The target is a Streptomyces protein annotated as sulfate transporter/antisigma-factor antagonist STAS: MLTVHRTRHHNGGAELTAYREAYTGGEWQLYVAGEFDEATTGPLADVLDDACRQRAWRIVIDCSAVTFADVAFLRALLTPHAHDIQVVLASPSTAVRRLLQATGTVNRFPVTRRAWSTPTR

The starting binder is a nanobody: QLQLVESGGGLVQPGGSLRLSCEASGFTVSSYFMYWYRQAPGKQRELVAFILTAGTTEYADSVKGRFTISRDNAKNTVYLQMNSLRPEDTAIYYCVTDEYDMDGPKVYWGKGTPVTVSS

The two are predicted to dock like this:
Amino acid sequence: MLTVHRTRHHNGGAELTAYREAYTGGEWQLYVAGEFDEATTGPLADVLDDACRQRAWRIVIDCSAVTFADVAFLRALLTPHAHDIQVVLASPSTAVRRLLQATGTVNRFPVTRRAWSTPTR
Amino acid sequence: QLQLVESGGGLVQPGGSLRLSCEASGFTVSSYFMYWYRQAPGKQRELVAFILTAGTTEYADSVKGRFTISRDNAKNTVYLQMNSLRPEDTAIYYCVTDEYDMDGPKVYWGKGTPVTVSS
């Protein structure tokens, strides 16, 4: 069961929503969409910092709707690793996959087709 | 094939100590988050402690200062040292790990080892 710790942000062409999975106690689930660069990634970086402060141990990020991503996006995703926090990418878009390939970081992030789903009853 | 086998449970008096072991096979314990859960009769399973891949540990408030999770990578084994045991620690203790693979999240549970704290 999810206890929702929900934040929504819009910044330029970027959107994000964050949820906290309550059953495991430390998993956060993020949905990110749109274009992420130095000008638009700030709110994502802030949410990831907040997850670290709240002692998350896994962050699962649905990247399926990311249409552009550069090194600012990657830098934000790598910050939790310094805190022994796993970052998992769910359904990364072509833009995200190309960024990881171009930067040689494909092996830094487990990839999955989906995050934990909310029980439907 | 991923397997978790717990041992070390038993009957102990209040104030006593036990050390639980979880021997893993099919994966390397230092590459996975490793958890101890427990379930008392008639209660839901609850998280007791965990150790992350770089060695960060955390504990449920009810066991902080009394329980210690550790691992021995050479033996591919995770431990739960339980000191100052209380009757409310009576439960079946489970070794647990999880992962995300290509198809989504997976959770793996051991069979459990019973611990009874009673005078």
């Amino acid at each position: 069961m999810l206890t929702v710790h929900r934040t929504r942000h819009h910044n330029g062409g970027a959107e994000l929503t964050a949820y906290r999975e309550a059953y495991t106690g430390g998993e956060w689930q993020l949905y990110v969409a749109g274009e992420f660069d130095e000008a638009t990634t700030g709110p994502l970086a802030d949410v990831l910092d907040d997850a670290c402060r709240q002692r998350a141990w896994r962050i699962v990020i649905d990247c399926s709707a990311v249409t552009f991503a550069d090194v600012a996006f990657l830098r934000a995703l790598l910050t939790p690793h310094a805190h022994d926090i796993q970052v998992v990418l769910a359904s990364p878009s072509t833009a995200v996959r190309r960024l990881l390939q171009a930067t040689g970081t494909v092996n830094r992030f487990p990839v999955t087709r989906r995050a934990w789903s909310t029980p439907t009853r | 094939q991923l397997q978790l086998v717990e041992s070390g449970g038993g009957l102990v008096q209040p104030g006593g100590s036990l050390r639980l072991s979880c021997e893993a096979s099919g994966f390397t314990v230092s590459s996975y988050f490793m958890y101890w859960y427990r379930q008392a009769p008639g209660k839901q399973r609850e998280l007791v402690a965990f150790i992350l891949t770089a060695g960060t540990t955390e504990y449920a408030d009810s066991v902080k200062g009394r329980f210690t999770i550790s691992r021995d990578n050479a033996k591919n084994t995770v431990y739960l040292q339980m000191n100052s045991l209380r009757p409310e620690d009576t439960a079946i203790y489970y070794c647990v790990t999880d992962e995300y693979d290509m198809d989504g999240p997976k959770v793996y549970w051991g069979k459990g080892t019973p611990v009874t704290v009673s005078s």

The site combines strand residues of the target (E27, R58, V60, Q86, V88) with loop residues (R55, W57, D84, V111 through R114, W116). Numbering runs sequentially along each chain, without an antibody scheme. All structures and binding effects here are computed, and only experiments could confirm them. Each step mutates the template, meaning the best design so far.

Problem: Binder E58, in CDR2, forms a salt bridge with target R55. What does E58W do?

Solution: Predicted affinity holds about level, and the template stays. The tryptophan finds no steady partner, and two packing contacts go elsewhere: binder Y35 on target W57, and binder Y100 on target E27. The salt bridge appears dispensable.

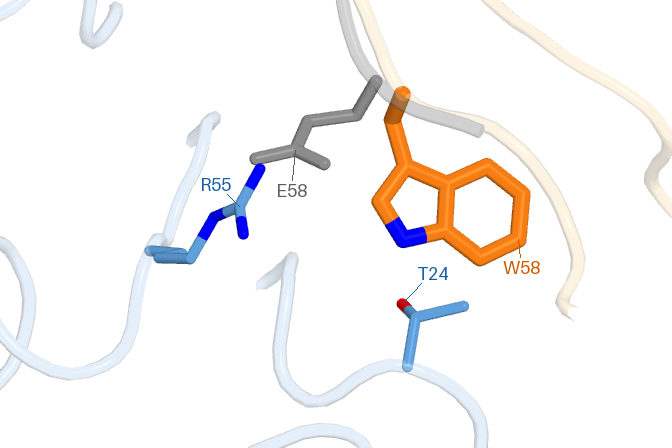
E58W near target T24 and R55, with the old side chain gray, the new one orange and target residues blue. Each close-up shows one of several predicted models, with close polar atoms joined by dashes; the text follows the consensus of the predictions, so the two can differ.

Problem: In CDR3, binder P105 rests against target A115 and W116. How does P105L fare?

Solution: Predicted affinity falls sharply, so proline stays. The variant has no reliable pose from which to read contacts. Leucine may lose proline's restraint on the loop while offering nothing in return.

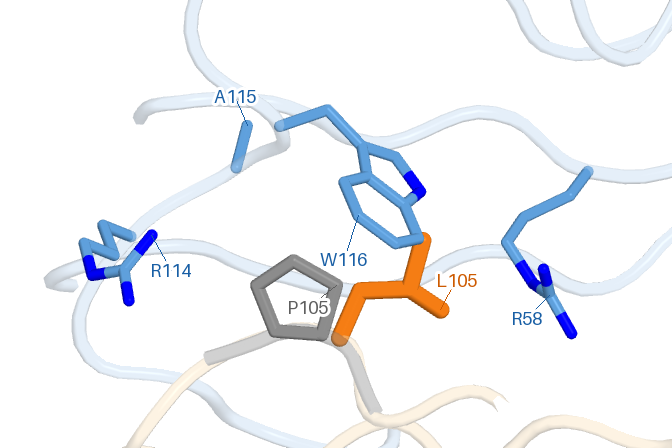
P105L laid onto the template's pose, beside target R58, R114, A115 and W116.

Problem: Y100 in CDR3 hydrogen-bonds to target E27 and W116 and packs against E27, R58, V60, V88, T112 and A115. What happens when Y100F removes its hydroxyl?

Solution: There is a large fall in predicted affinity, and the mutation is dropped. The binder can no longer be placed with confidence. Since phenylalanine keeps the ring, the hydroxyl's hydrogen bonding probably matters a great deal.

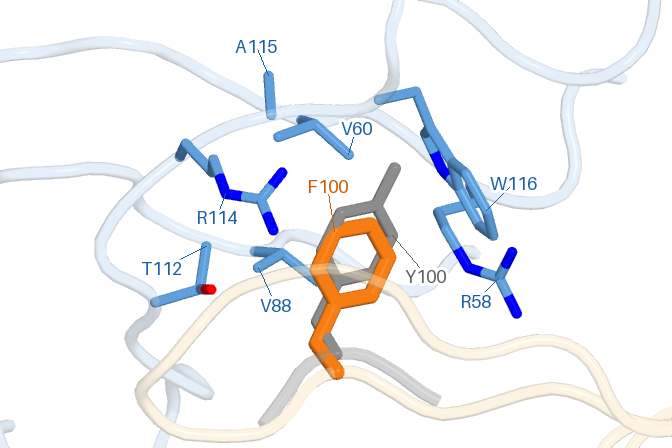
Y100F among target R58, V60, V88, T112 and W116.

Problem: F33 in CDR1 lies against target W57, R58 and Q86. What comes of F33I?

Solution: Predicted affinity falls steeply, leaving the template unchanged. No trustworthy pose emerges. Isoleucine is also hydrophobic, but its short, branched shape likely cannot cover the target's tryptophan and arginine as a flat ring does.

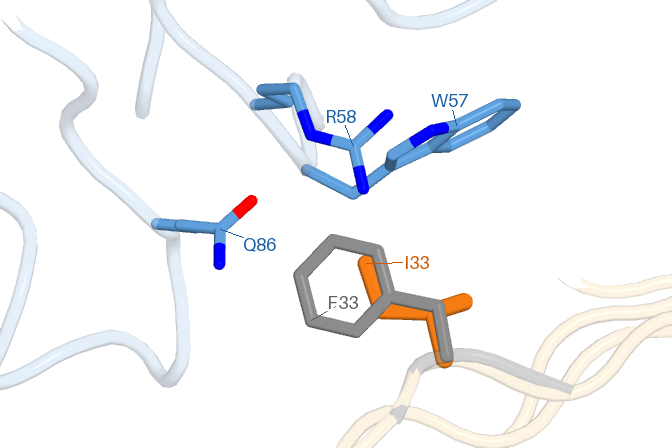
F33I overlaid on the template's pose, with target W57, R58 and Q86.

Problem: Back at binder P105, which touches target A115 and W116, what is the effect of P105K?

Solution: Predicted affinity rises, and this variant becomes the template. K105 makes a salt bridge with target E27, though it also sits near the positive charge of target R58. The attraction seems to outweigh that repulsion, and it is something leucine could not supply.

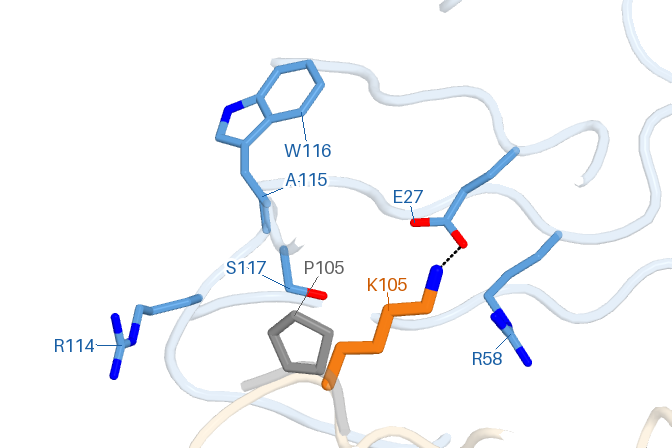
P105K with target E27, R58 and R114 through S117.

Problem: In the new template, binder Y100 hydrogen-bonds to target E27 and lies against E27, R58, V60, V88 and T112. Where does Y100S lead?

Solution: Predicted affinity falls a long way, and tyrosine is retained. The pose is uncertain. Serine has a hydroxyl, but is presumably too short to deliver it to the same spot or to fill the space the ring leaves.

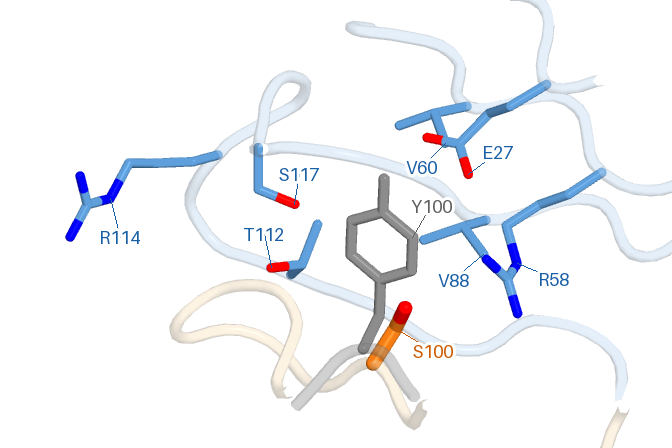
Y100S placed on the template's pose, among target E27, R58, V60, V88 and T112.

Problem: D103 in CDR3 only grazes target T112, R113 and R114. What if D103E lengthens it?

Solution: Predicted affinity is essentially unchanged, so the template keeps aspartate. E103 forms a salt bridge with target R113, and binder Y35 gains a hydrogen bond to target W57. The cost of ordering a longer side chain may cancel these additions.

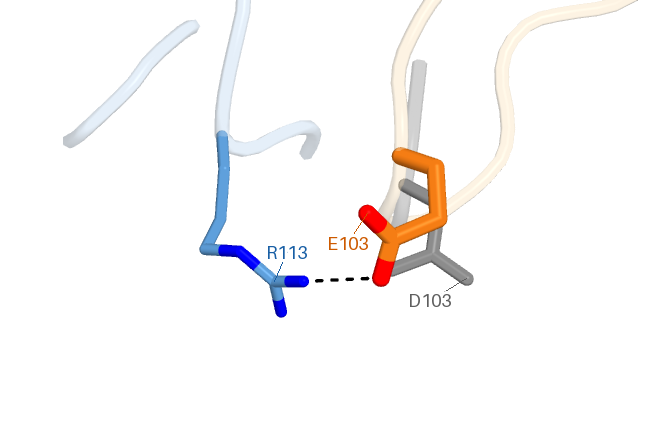
D103E beside target R113.

Problem: D98 in CDR3 pairs with target R58 in a salt bridge. How does the design respond to D98Q?

Solution: With a steep fall in predicted affinity, and the mutation is set aside. There is no dependable pose to inspect. Glutamine both removes the charge and adds length, and either could upset the pairing.

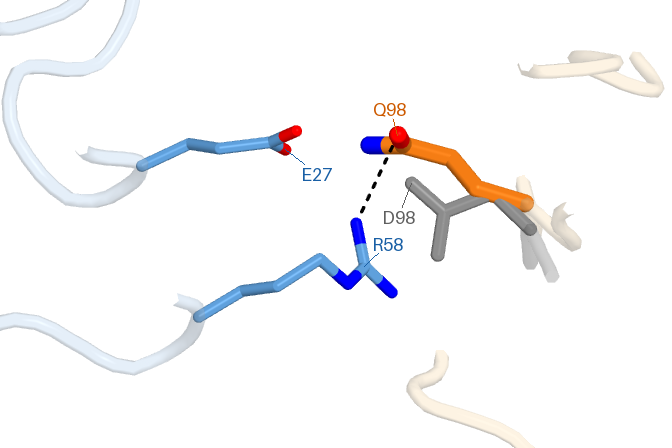
D98Q near target E27 and R58.

Problem: Binder D103 still just brushes target T112, R113 and R114. What does D103Q bring?

Solution: Predicted affinity falls heavily, and D103 remains. The variant's placement is unresolved. Glutamate, nearly the same size as glutamine, is tolerated, which suggests that negative charge matters beside these arginines even without close contact.

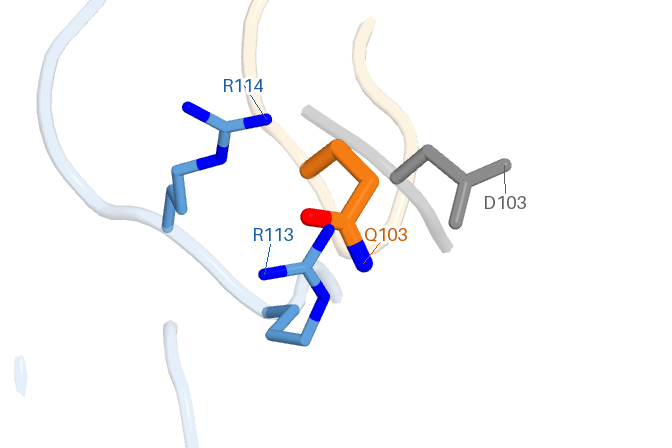
D103Q superimposed on the template's pose, near target R113 and R114.

Problem: Binder K105 bridges to target E27 while lying close to target R58. What follows from K105T?

Solution: A large fall in predicted affinity keeps lysine in the template. No convincing pose is found. Like leucine, threonine has neither lysine's charge nor proline's rigidity, which may be why it trails both.

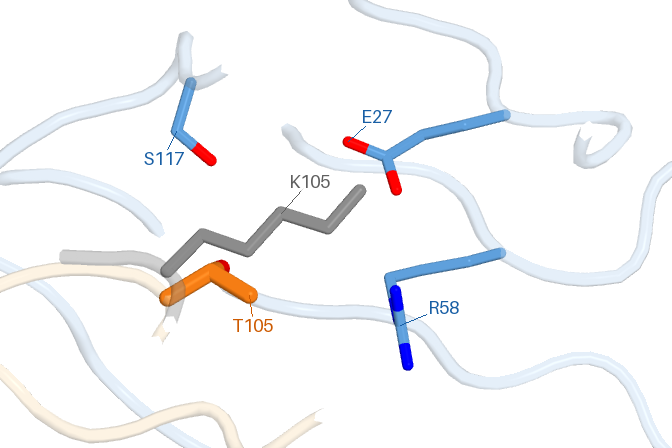
K105T laid onto the template's pose, with target E27, R58 and S117.

Problem: D98N swaps the binder aspartate paired with target R58 for an amide of similar size. How does it compare?

Solution: Predicted affinity falls, though less than with glutamine, and the template stands. N98 still reaches target R58, now through a hydrogen bond. Keeping the shape apparently preserves the contact, but a neutral group does not fully replace the charge.

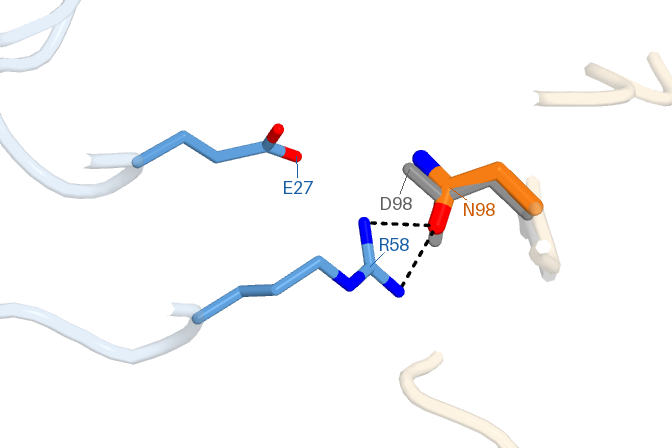
D98N next to target E27 and R58.

Problem: D101 in CDR3 meets target T112 through a backbone hydrogen bond. What is the result of D101T?

Solution: Predicted affinity rises, and T101 joins the template. The same backbone bond persists, so the contacts do not explain the gain. One possibility is that threonine, which favors extended backbone shapes, helps this stretch lie along the target.

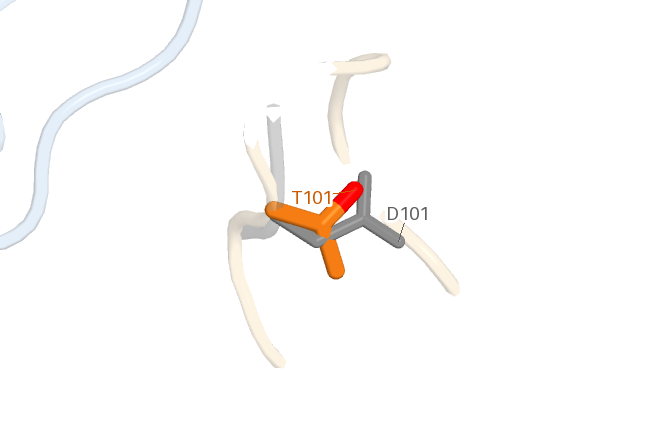
D101T, with no target residue close enough to be drawn.

Problem: G104 in CDR3 also has a backbone hydrogen bond to target T112. What happens with G104F?

Solution: Predicted affinity falls far below the template's, so glycine stays. F104 only skims target T112 and R114, and the hydrogen bond is gone. Binder T56 loses its backbone bond to target D84, binder M102 comes off target V111, and binder D98 ends up near the like-charged target E27. Such scattered changes suggest that the bulky ring shifts how the binder sits.

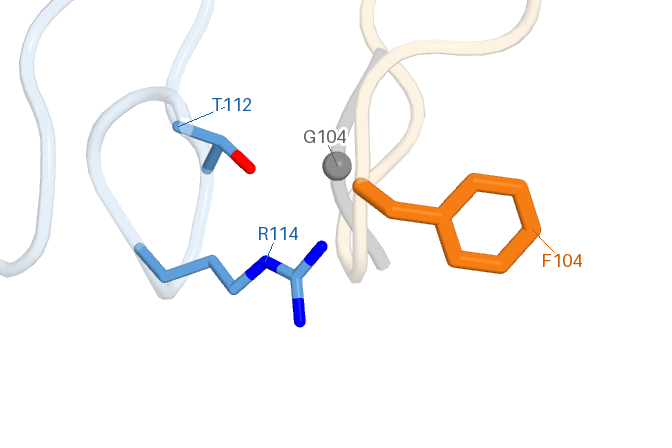
G104F alongside target T112 and R114.

Problem: In the current template, binder E58 has no lasting contact with the target. What does E58N do?

Solution: This step brings a rise in predicted affinity and is carried forward. N58 has no steady partner either, leaving the result unexplained by contacts. Charge removal alone is a doubtful reason, since tryptophan makes little difference in the starting design.

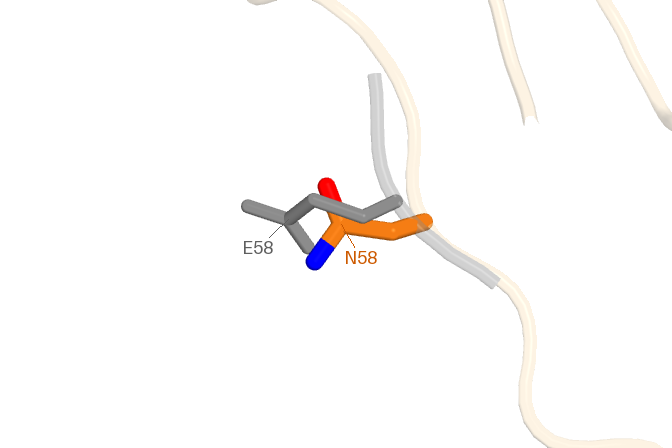
E58N, with no target residue near enough to appear.

Problem: Binder D98 retains its salt bridge to target R58. How does D98T turn out?

Solution: Predicted affinity falls sharply, and the template is kept. The binding geometry is too uncertain to describe. Threonine lacks both aspartate's charge and its shape, and the variants at this position suggest that each contributes.

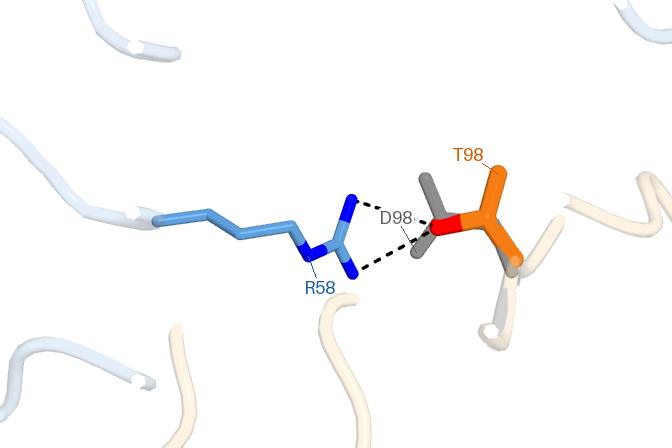
D98T beside target R58.

Problem: M102 in CDR3 rests on target V111 and R113, and its backbone hydrogen-bonds to that of R113. What comes of M102W?

Solution: Predicted affinity rises, making this the new template. W102 keeps those contacts and adds packing and a backbone hydrogen bond with target T112. The broad indole probably covers this loop more fully, enough to offset binder K64 now lying near the similarly charged target R55.

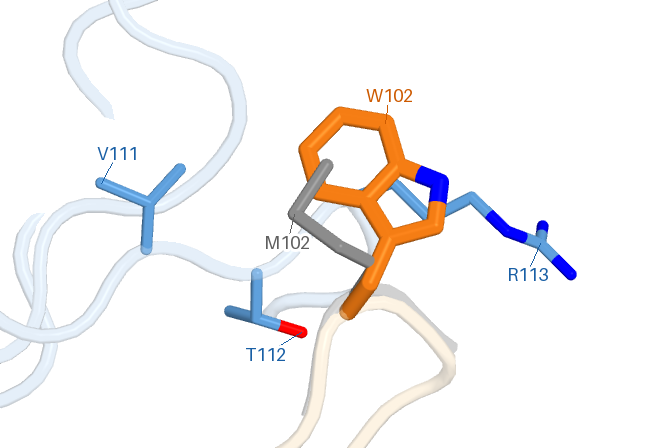
M102W with target V111, T112 and R113.

Problem: Binder Y100 now hydrogen-bonds to target E27 and W116 and sits against E27, R58, V60, V88 and T112. What about Y100P?

Solution: The fall in predicted affinity is large, and Y100 stays. No credible pose results. Proline removes both the aromatic ring and the hydroxyl, and may also bend CDR3 out of shape.

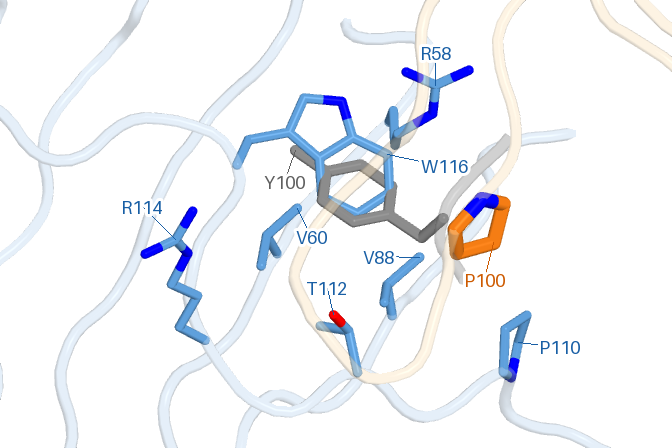
Y100P among target R58, V60, V88, T112 and W116.

Problem: A54 in CDR2 touches target D84 and makes a backbone hydrogen bond to it. What is the effect of A54T?

Solution: Predicted affinity falls, so alanine is kept. T54 still touches target D84 but loses the hydrogen bond. That aspartate also loses its hydrogen bonds with binder T53 and G55 and its packing with binder L52. A branched side chain likely distorts the tight turn around it.

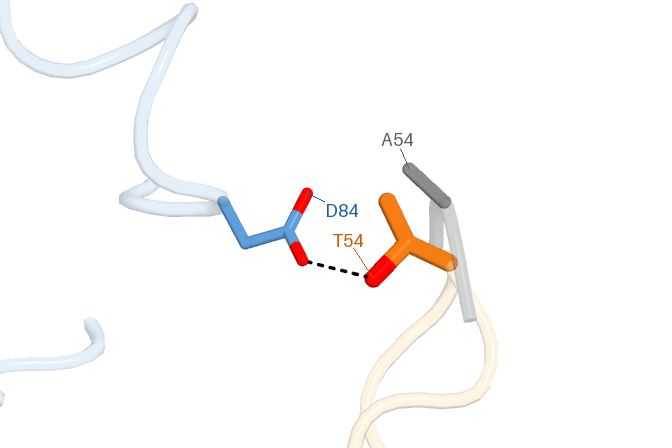
A54T next to target D84.

Problem: Binder G104 still makes its backbone hydrogen bond to target T112. How does G104E fare?

Solution: Predicted affinity falls, and the mutation is not adopted. E104 loses the bond and hardly reaches target T112. Two very different side chains now give the same loss of contact, pointing to a need for glycine's small size or backbone freedom.

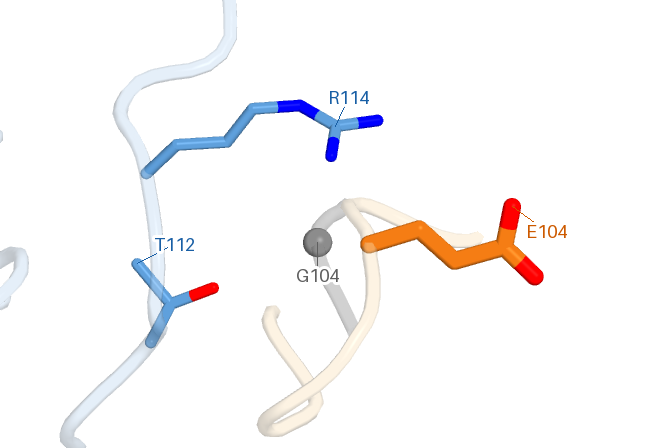
G104E near target T112 and R114.

The best design of the series carries E58N/D101T/M102W/P105K, with a confidently modelled interface and predicted affinity far above the start: QLQLVESGGGLVQPGGSLRLSCEASGFTVSSYFMYWYRQAPGKQRELVAFILTAGTTNYADSVKGRFTISRDNAKNTVYLQMNSLRPEDTAIYYCVTDEYTWDGKKVYWGKGTPVTVSS

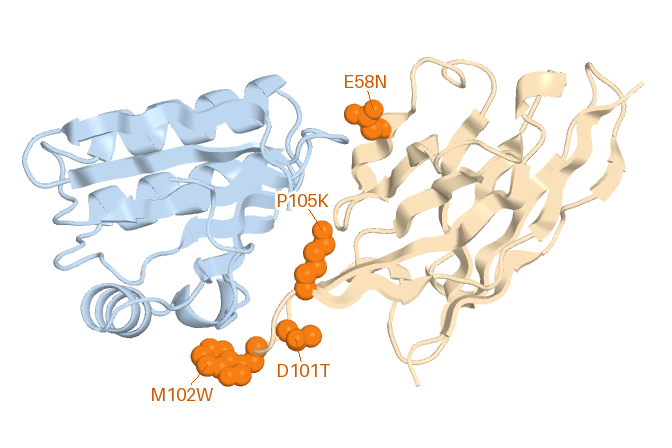
The final complex, with the target pale blue, the binder pale orange and the side chains of E58N/D101T/M102W/P105K as orange spheres.

Against this target, the predictions favor a CDR3 anchored by tyrosine at 100, with its ring against target R58, V60, V88 and T112 and its hydroxyl available to target E27 and W116. Around it they favor complementary charges: aspartate at 98 for target R58, lysine at 105 for target E27, and either acidic residue at 103 near target R113. Along target V111 to R113, the preferred binder residues are threonine at 101, tryptophan at 102 and glycine at 104, all involved in backbone hydrogen bonds.

Outside CDR3, the predictions favor an aromatic ring at binder 33 against target W57, R58 and Q86. Binder L47, F50 and L52 also line target W57, though no step tests them. A small alanine at binder 54 suits the CDR2 turn that wraps target D84, and asparagine is preferred at binder 58 for no visible reason.

The changes to avoid, by these predictions, are trimming binder Y100 or F33, neutralizing D98 or D103, adding bulk at A54 or G104, and putting leucine or threonine at 105.